# Nanobody design against a DUF3718 domain-containing protein from Pseudidiomarina

Target sequence: MLLLAAIGTLLPITPVSAQALSGTDELALVFCTYVRDNDSNRLRSKLRAERLRMRDIYSSVRCNDSSLIQFALRHKSYDIGRYIASSVEPEDIQASGDYEWARQHQLLDNPIGQVLRARLTQ

Starting nanobody, numbered sequentially along the chain: QVQLVESGGGLVQAGGSLRLSCAASGNIGGLYIMGWYRQTPGSQRELVATIFAEDGGDAGNTNYVDSVKGRFTISGDNAKNTVYLQMSSLKPEDTAVYYCNLKQPSRGGFGVDDYWGQGTQVTVSS

The two are predicted to dock like this:
Amino acid sequence: MLLLAAIGTLLPITPVSAQALSGTDELALVFCTYVRDNDSNRLRSKLRAERLRMRDIYSSVRCNDSSLIQFALRHKSYDIGRYIASSVEPEDIQASGDYEWARQHQLLDNPIGQVLRARLTQ
Amino acid sequence: QVQLVESGGGLVQAGGSLRLSCAASGNIGGLYIMGWYRQTPGSQRELVATIFAEDGGDAGNTNYVDSVKGRFTISGDNAKNTVYLQMSSLKPEDTAVYYCNLKQPSRGGFGVDDYWGQGTQVTVSS
């Protein structure tokens, strides 16, 4: 009887972060919708429910070829965009090309652009 | 609710082409994913292609199962909530019922609502 209980408790718990986000359109749809709606509270709650941090998903989630920051800029979602821009690693911002993209689209004169400029001096 | 109407299925010889269409209507939000799945008897429904749709007409991200890359193209008309699957170089193994799908965020909670069409038969003869 103990062997049956031990078998049930010994199954490995698969990590959720990278595997759940790879190739999964549904999770991206949810995050992109929260960004479009400027709903930072639901974004943070969803991250907590999935046991993820913003930095865990930033490089893998694209909203119609936009990064989450670029998508926030397109939709003027300044509350959630500031949160995201403050929460991710500067290396991921640089790798996504977010500052240059925003400059080319004349989208730097806003609260997200202020955070992007500050992160570049790190 | 959301309703999906598929068209364009049929019988075609191997190497031929077909174009499937799916028109969505009803209570559709500003972001959604539309796509095509296919199923043969005795198997699970498998993803074929998806397209990310955004109100405002931007081109959406596409995704394909490896077995159709280079042969199938998904495209959309966001103004009509309609997607197309252009199938070329068809093979007998592409024979299946093709289902249109629409996914959008649930209004309550953190989930996604799924909607499915009735399916359209594609038969590729050798």
């Amino acid at each position: 009887m103990l062997l049956l209980a031990a078998i049930g408790t010994l199954l490995p718990i698969t990590p959720v972060s990278a595997q759940a986000l790879s190739g999964t359109d549904e999770l991206a749809l949810v995050f992109c919708t929260y960004v479009r709606d400027n709903d930072s509270n639901r974004l943070r709650s969803k991250l907590r429910a999935e046991r993820l941090r913003m930095r865990d998903i930033y490089s893998s989630v694209r909203c119609n070829d936009s990064s989450l920051i670029q998508f926030a800029l397109r939709h003027k979602s300044y509350d959630i965009g500031r949160y995201i821009a403050s929460s991710v690693e500067p290396e991921d911002i640089q790798a996504s090309g977010d500052y240059e993209w925003a400059r080319q689209h004349q989208l730097l004169d806003n609260p997200i652009g202020q955070v992007l400029r500050a992160r570049l001096t790190q | 609710q959301v309703q999906l109407v598929e068209s364009g299925g049929g019988l075609v010889q191997a190497g031929g082409s077909l174009r499937l269409s799916c028109a969505a209507s009803g209570n559709i939000g500003g972001l959604y994913i539309m796509g095509w799945y296919r199923q043969t008897p005795g198997s699970q429904r498998e993803l074929v292609a998806t397209i990310f749709a955004e109100d405002g007409g931007d081109a959406g991200n596409t995704n394909y199962v490896d077995s159709v890359k280079g042969r199938f193209t998904i495209s959309g008309d966001n103004a009509k909530n309609t997607v197309y699957l252009q199938m070329s170089s068809l093979k007998p193994e592409d024979t299946a019922v093709y289902y249109c799908n629409l996914k959008q965020p649930s209004r309550g909670g953190f989930g996604v609502d799924d909607y499915w069409g009735q399916g359209t038969q594609v038969t590729v003869s050798s």

All structures here are computer models, and every effect on binding is predicted from them rather than measured.

## CDR2 and CDR1

What happens on changing the binder's Asp58 to Gln, in CDR2? Predicted affinity stays about the same. Asp58 has no stable partner on the target, and Gln only grazes target Asn64, so little changes at the interface. The starting design remains the running best.

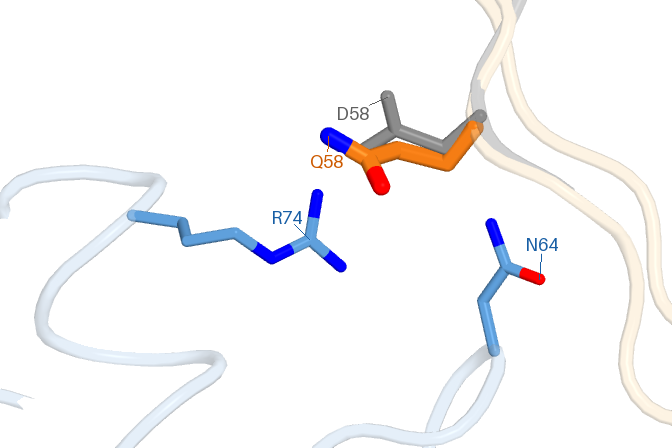
Asp58 to Gln near target Asn64 and Arg74, with the old binder overlaid on the new pose (old side chain gray, new one orange, target residues blue). Each close-up shows one of several predicted models, with close polar atoms joined by dashes; only those that persist from model to model count as bonds in the text.

How does Phe52 to Leu, also in CDR2, fare? The predicted effect is neutral, and Phe stays. Its ring lies against target Leu29, Cys32 and Asn64, whereas Leu reaches only Asn64. Binder Leu31 picks up target Leu29, so a smaller hydrophobic residue may be tolerated because a neighbour helps cover the patch.

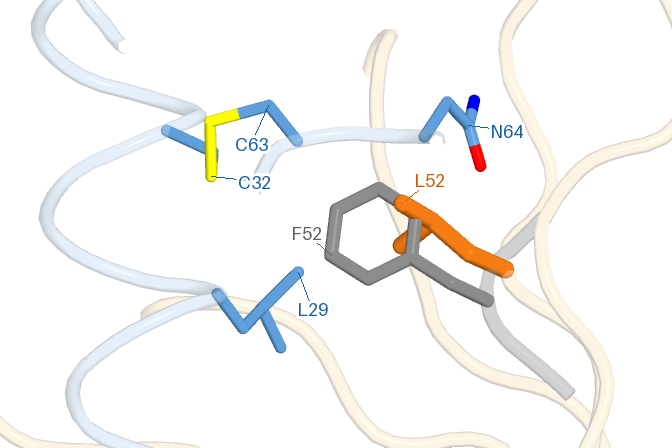
Phe52 to Leu, with target Leu29, Cys32, Cys63 and Asn64.

What about Gly30 to Pro, in CDR1? The modelled interaction is essentially unchanged. Gly30 only brushes target Arg36, while the proline ring rests against it. The added contact brings no evident benefit, and the substitution is not kept.

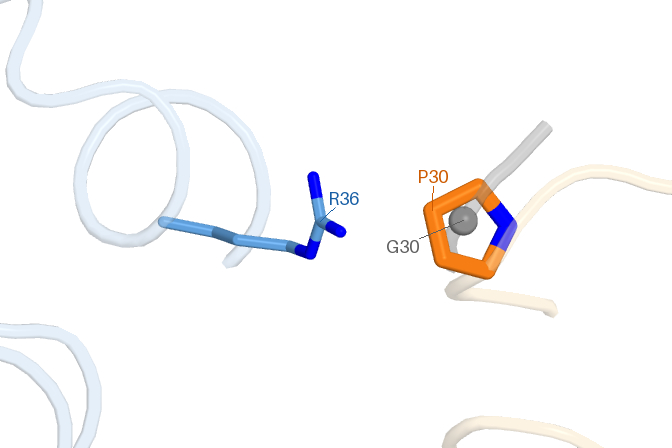
Gly30 to Pro beside target Arg36.

What follows from Ile33 to Asn, further along CDR1? This design is a far poorer predicted binder and is dropped. Ile33 sits against Leu29 on a target helix. With Asn, no reliable pose emerges, so there are no new contacts to inspect, but a polar amide is probably a poor partner for that leucine.

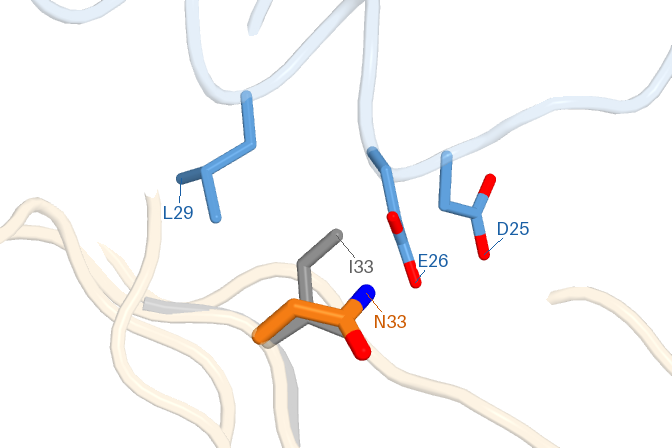
Ile33 to Asn, overlaid on the earlier design's pose, with target Asp25, Glu26 and Leu29.

## CDR3 and CDR2

Does Gly108 to Ser, in CDR3, make a difference? Predicted affinity holds level, so Gly remains. It has no persistent target contact, while Ser makes a backbone hydrogen bond to target Arg42. Such a bond may gain little if it merely replaces one with water.

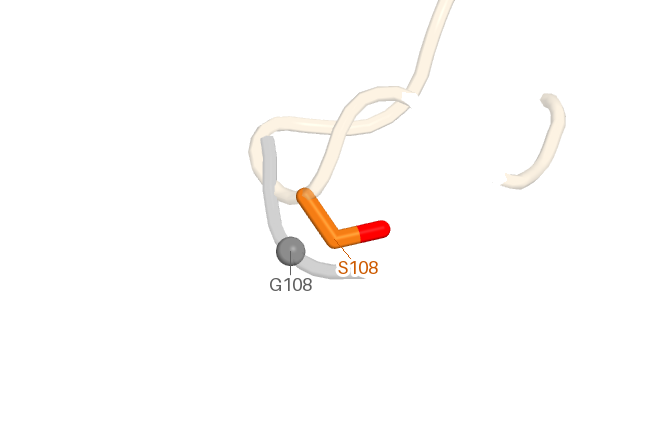
Gly108 to Ser, with no target residue near enough to draw.

What is the effect of Gly57 to Tyr, in CDR2? The modelled interaction gets stronger, and this design becomes the running best. Gly57 makes no lasting contact, but Tyr lies against Asn64 in a target loop. The large ring plausibly covers surface that glycine cannot reach.

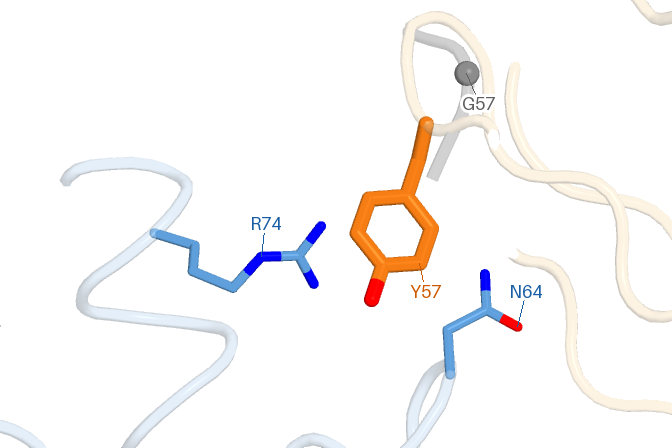
Gly57 to Tyr, with target Asn64 and Arg74.

With Tyr57 in place, what does Phe52 to Ser do? It is predicted to impair binding severely, and Phe is retained. Packing against target Leu29, Cys32 and Asn64 gives way to a hydrogen bond with Asn64, and the binder shifts position. Leu also gives up Leu29 and Cys32 without penalty, so the likelier problem is putting a small polar group at a hydrophobic site.

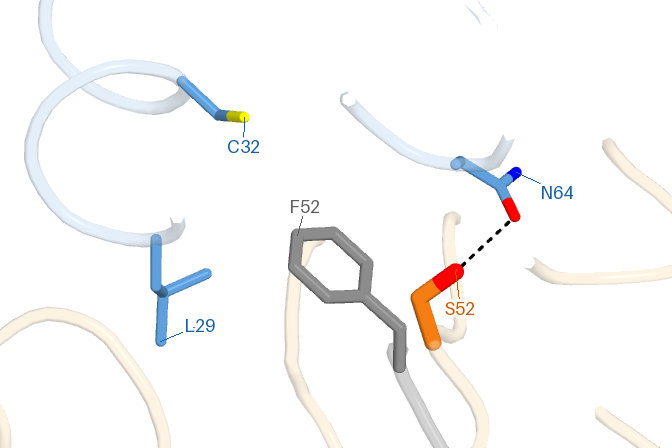
Phe52 to Ser, with target Leu29, Cys32 and Asn64.

How does the design respond to Phe110 to Asp, in CDR3? Predicted affinity is higher, and Asp110 joins Tyr57 in the running best. Phe contacts target Ser45 and Lys46, with a backbone hydrogen bond to the latter, whereas Asp only just reaches target Arg42. These sparser contacts do not explain the gain, though a negative charge may suit the basic surroundings. CDR2 also readjusts: binder Asp58 gains a backbone hydrogen bond to target Asn64, and Tyr57 leaves Asn64 for target Arg74.

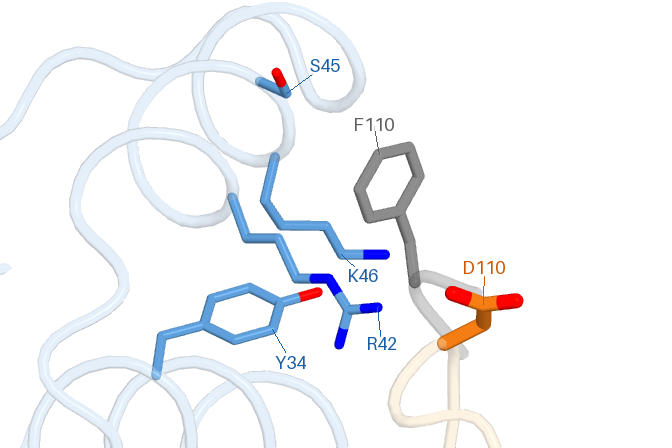
Phe110 to Asp, with target Tyr34, Arg42, Ser45 and Lys46.

## Around target Arg36 and Asn64

What if Gly30 to Ser, Phe52 to Leu, Glu54 to Asp and Tyr57 to Ser are combined across CDR1 and CDR2? The predicted effect is strongly negative, and none is kept. Ser30 gains a hydrogen bond to target Arg36, but Leu52 loses target Leu29 and Cys32. Asp54 forms a salt bridge with target Arg36 instead of Arg74 and loses target Phe71. Ser57 also lets go of Arg74, bonding to target Asn64. Losing Arg74 and hydrophobic packing together could be costly, but this design isolates no single cause.

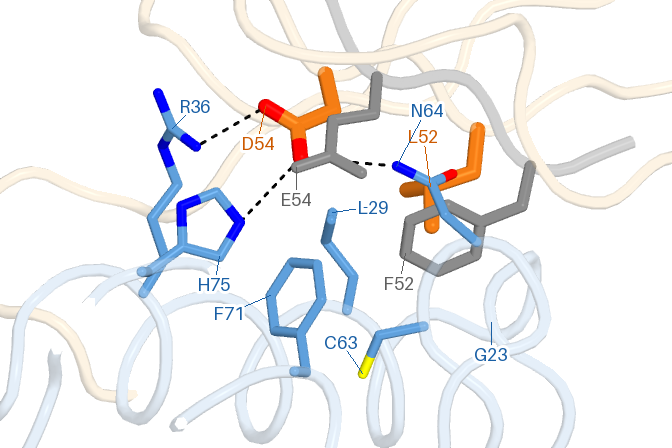
Phe52 to Leu and Glu54 to Asp, with target residues including Leu29, Arg36, Asn64, Phe71 and His75.

Does Ala53 to Ile, in CDR2, matter? The modelled interaction gets weaker, so Ala stays. Neither residue touches the target consistently, leaving no direct explanation. Binder Glu54 and Asp58 each lose a contact with target Asn64, which suggests that the bulky, branched side chain disturbs the loop.

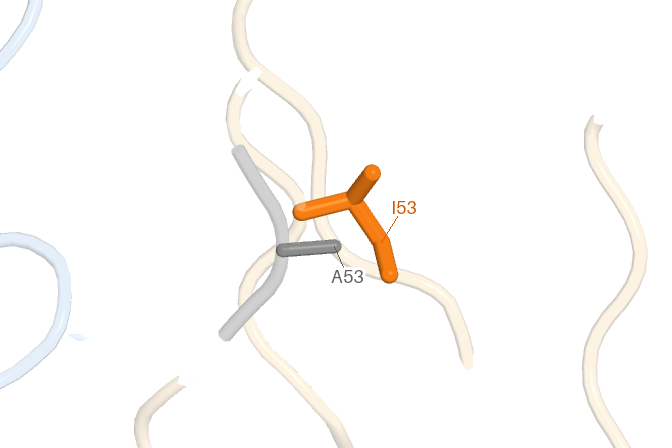
Ala53 to Ile, with no target residue near enough to draw.

What comes of Leu31 to Arg, in CDR1? Predicted affinity is far lower, and the running best stands. Leu31 nestles among target Cys32, Thr33, Arg36 and Phe71, while the Arg design cannot be placed with confidence. A long, positive side chain probably fits badly in a largely nonpolar site bordered by another arginine.

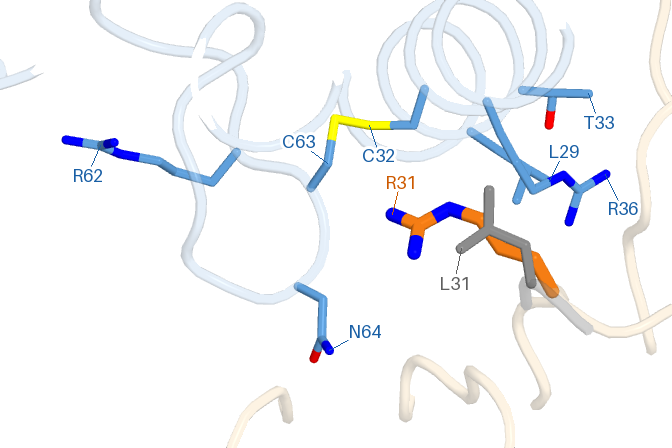
Leu31 to Arg, with target residues including Leu29, Cys32, Thr33 and Arg36.

And Gly29 to Ser, in the same loop? Predicted binding hardly moves, and Gly is retained. It has no regular target contact, and Ser merely skims target Arg36, consistent with a position on the rim of the interface.

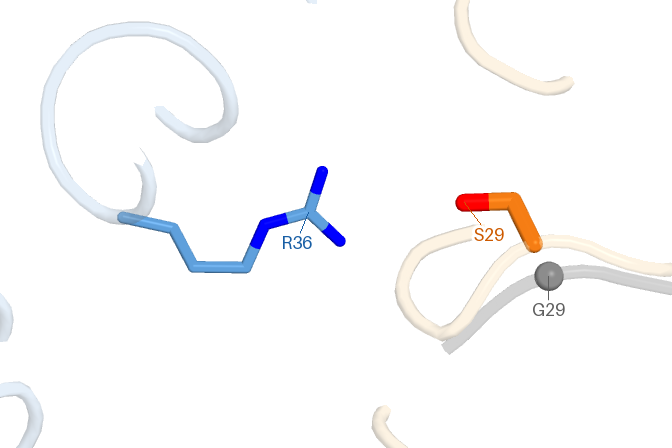
Gly29 to Ser beside target Arg36.

What does Glu54 to Asp do alone? The modelled interaction gets much weaker, so Glu stays. Glu54 hydrogen bonds to target Asn64 and His75, lies against Asn64 and Phe71, and forms a salt bridge with Arg74. Of these partners Asp keeps only His75, and it pairs with target Arg36. Binder Leu31 also loses target Phe71, and Phe52 loses target Cys32. Asp has the same charge but is one methylene shorter, so reach appears decisive. This substitution could account for much of the loss in the earlier combination.

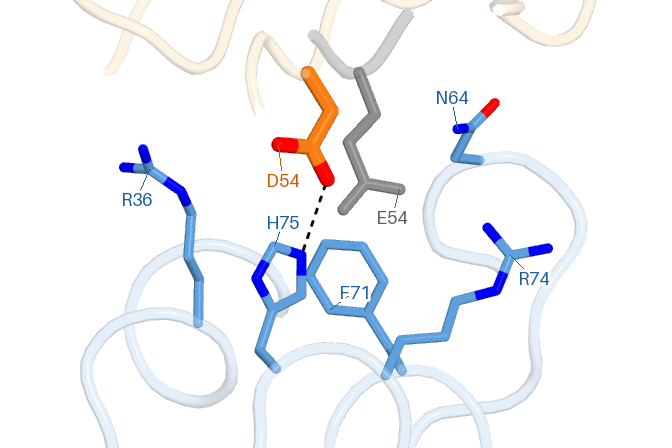
Glu54 to Asp, with target Arg36, Asn64, Phe71, Arg74 and His75.

How does Phe52 to Gln compare with the running best? It gives a poorer predicted binder and is set aside. The ring's packing against target Leu29, Cys32, Cys63 and Asn64 is replaced by hydrogen bonds to the target backbone at Arg62 and Asn64, and the pose moves. As with Ser, polar bonds seem unable to stand in for hydrophobic bulk.

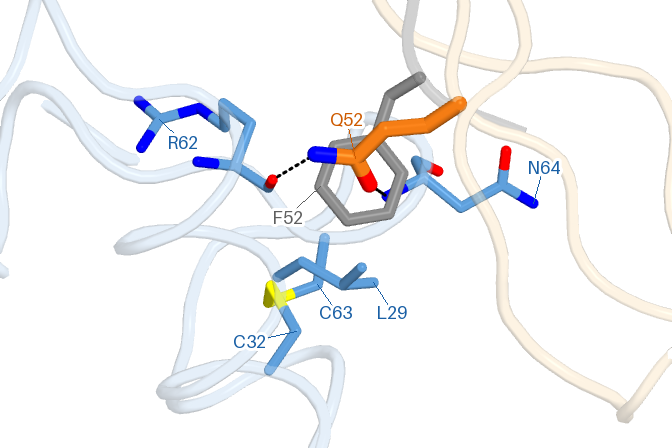
Phe52 to Gln, with target Leu29, Cys32, Arg62, Cys63 and Asn64.

## Across the CDR loops

What results from Gly30 to Arg, Leu31 to His, Tyr57 to Leu and Gln104 to Thr together? The set is predicted to impair binding greatly and is discarded. Beforehand, Leu31 fills its nonpolar site and Tyr57 engages target Arg74, while Gly30 and Gln104 lightly touch target Arg36 and Leu29, respectively. Afterwards there is no trustworthy pose. The result with Arg31 makes His31 a suspect, but the effects cannot be separated.

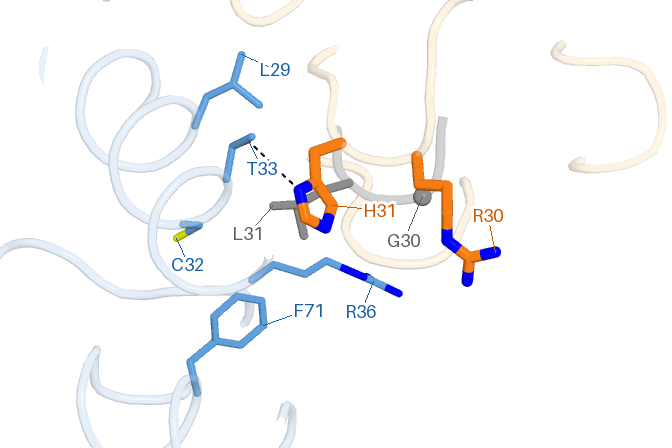
Leu31 to His and Gly30 to Arg, with target Leu29, Cys32, Thr33, Arg36 and Phe71.

What results from Asp55 to Lys and Asp58 to Ala in CDR2, with Ser106 to Thr and Gly108 to Ser in CDR3? The predicted effect is positive, and all four enter the running best. The contacts do not show why. Positions 55 and 106 have no stable target partner before or after, while 58 and 108 keep the backbone hydrogen bonds they already make to target Asn64 and Arg42, respectively. Altered charge or loop shape may contribute, but no one substitution can take the credit, and Ser108 alone is neutral in the starting design.

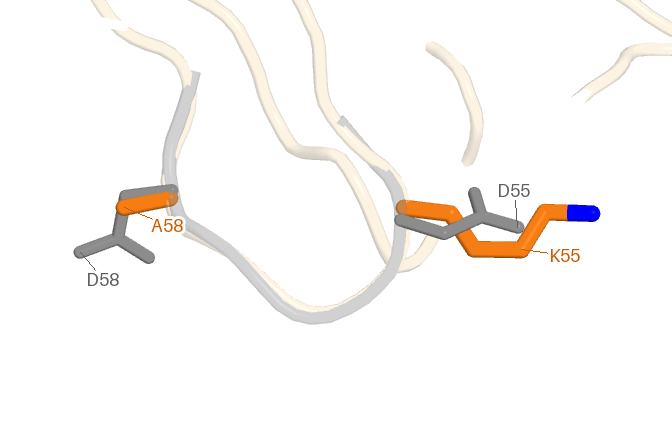
Asp58 to Ala and Asp55 to Lys, with no target residue near enough to draw.

## The whole interface

The best design overall carries Asp55 to Lys, Gly57 to Tyr, Asp58 to Ala, Ser106 to Thr, Gly108 to Ser and Phe110 to Asp. It is a far better predicted binder than the starting nanobody, and its interface is modelled with confidence.

Final sequence: QVQLVESGGGLVQAGGSLRLSCAASGNIGGLYIMGWYRQTPGSQRELVATIFAEKGYAAGNTNYVDSVKGRFTISGDNAKNTVYLQMSSLKPEDTAVYYCNLKQPTRSGDGVDDYWGQGTQVTVSS

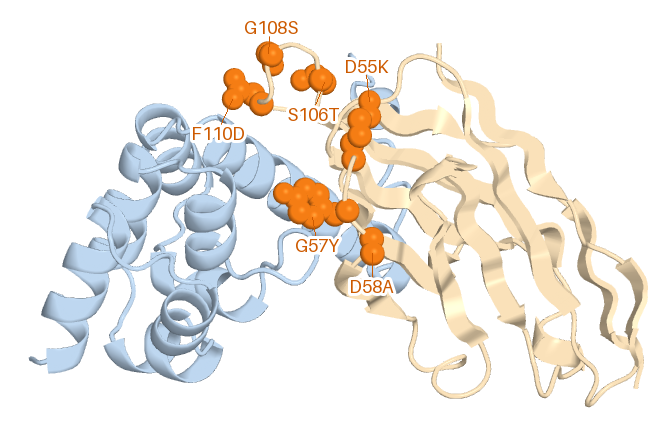
The final complex, with the target pale blue, the binder pale orange and side chains that differ from the start as orange spheres.

The predictions favor a hydrophobic core of binder Leu31, Ile33 and Phe52 over target Leu29, Cys32 and Phe71, with Leu tolerated at 52 in the starting design. Beside that core, they favor Glu at 54, long enough to link target Asn64, Arg74 and His75.

Around the core, they favor Tyr at 57, which ends up lying against target Arg74 and hydrogen bonding to it. They also prefer Asp to Phe at 110, where the final model shows a salt bridge with target Arg42 and a hydrogen bond to target Tyr34. Binder Lys103, Pro105 and Val112 cover the target helix at Glu26, Leu29 and Thr33, although their preferences are untested.

The predictions argue against polar or charged residues at binder positions 31, 33 and 52, a shorter acid at 54, and branched bulk at 53. In these models, new hydrogen bonds do not make up for disrupting the hydrophobic core.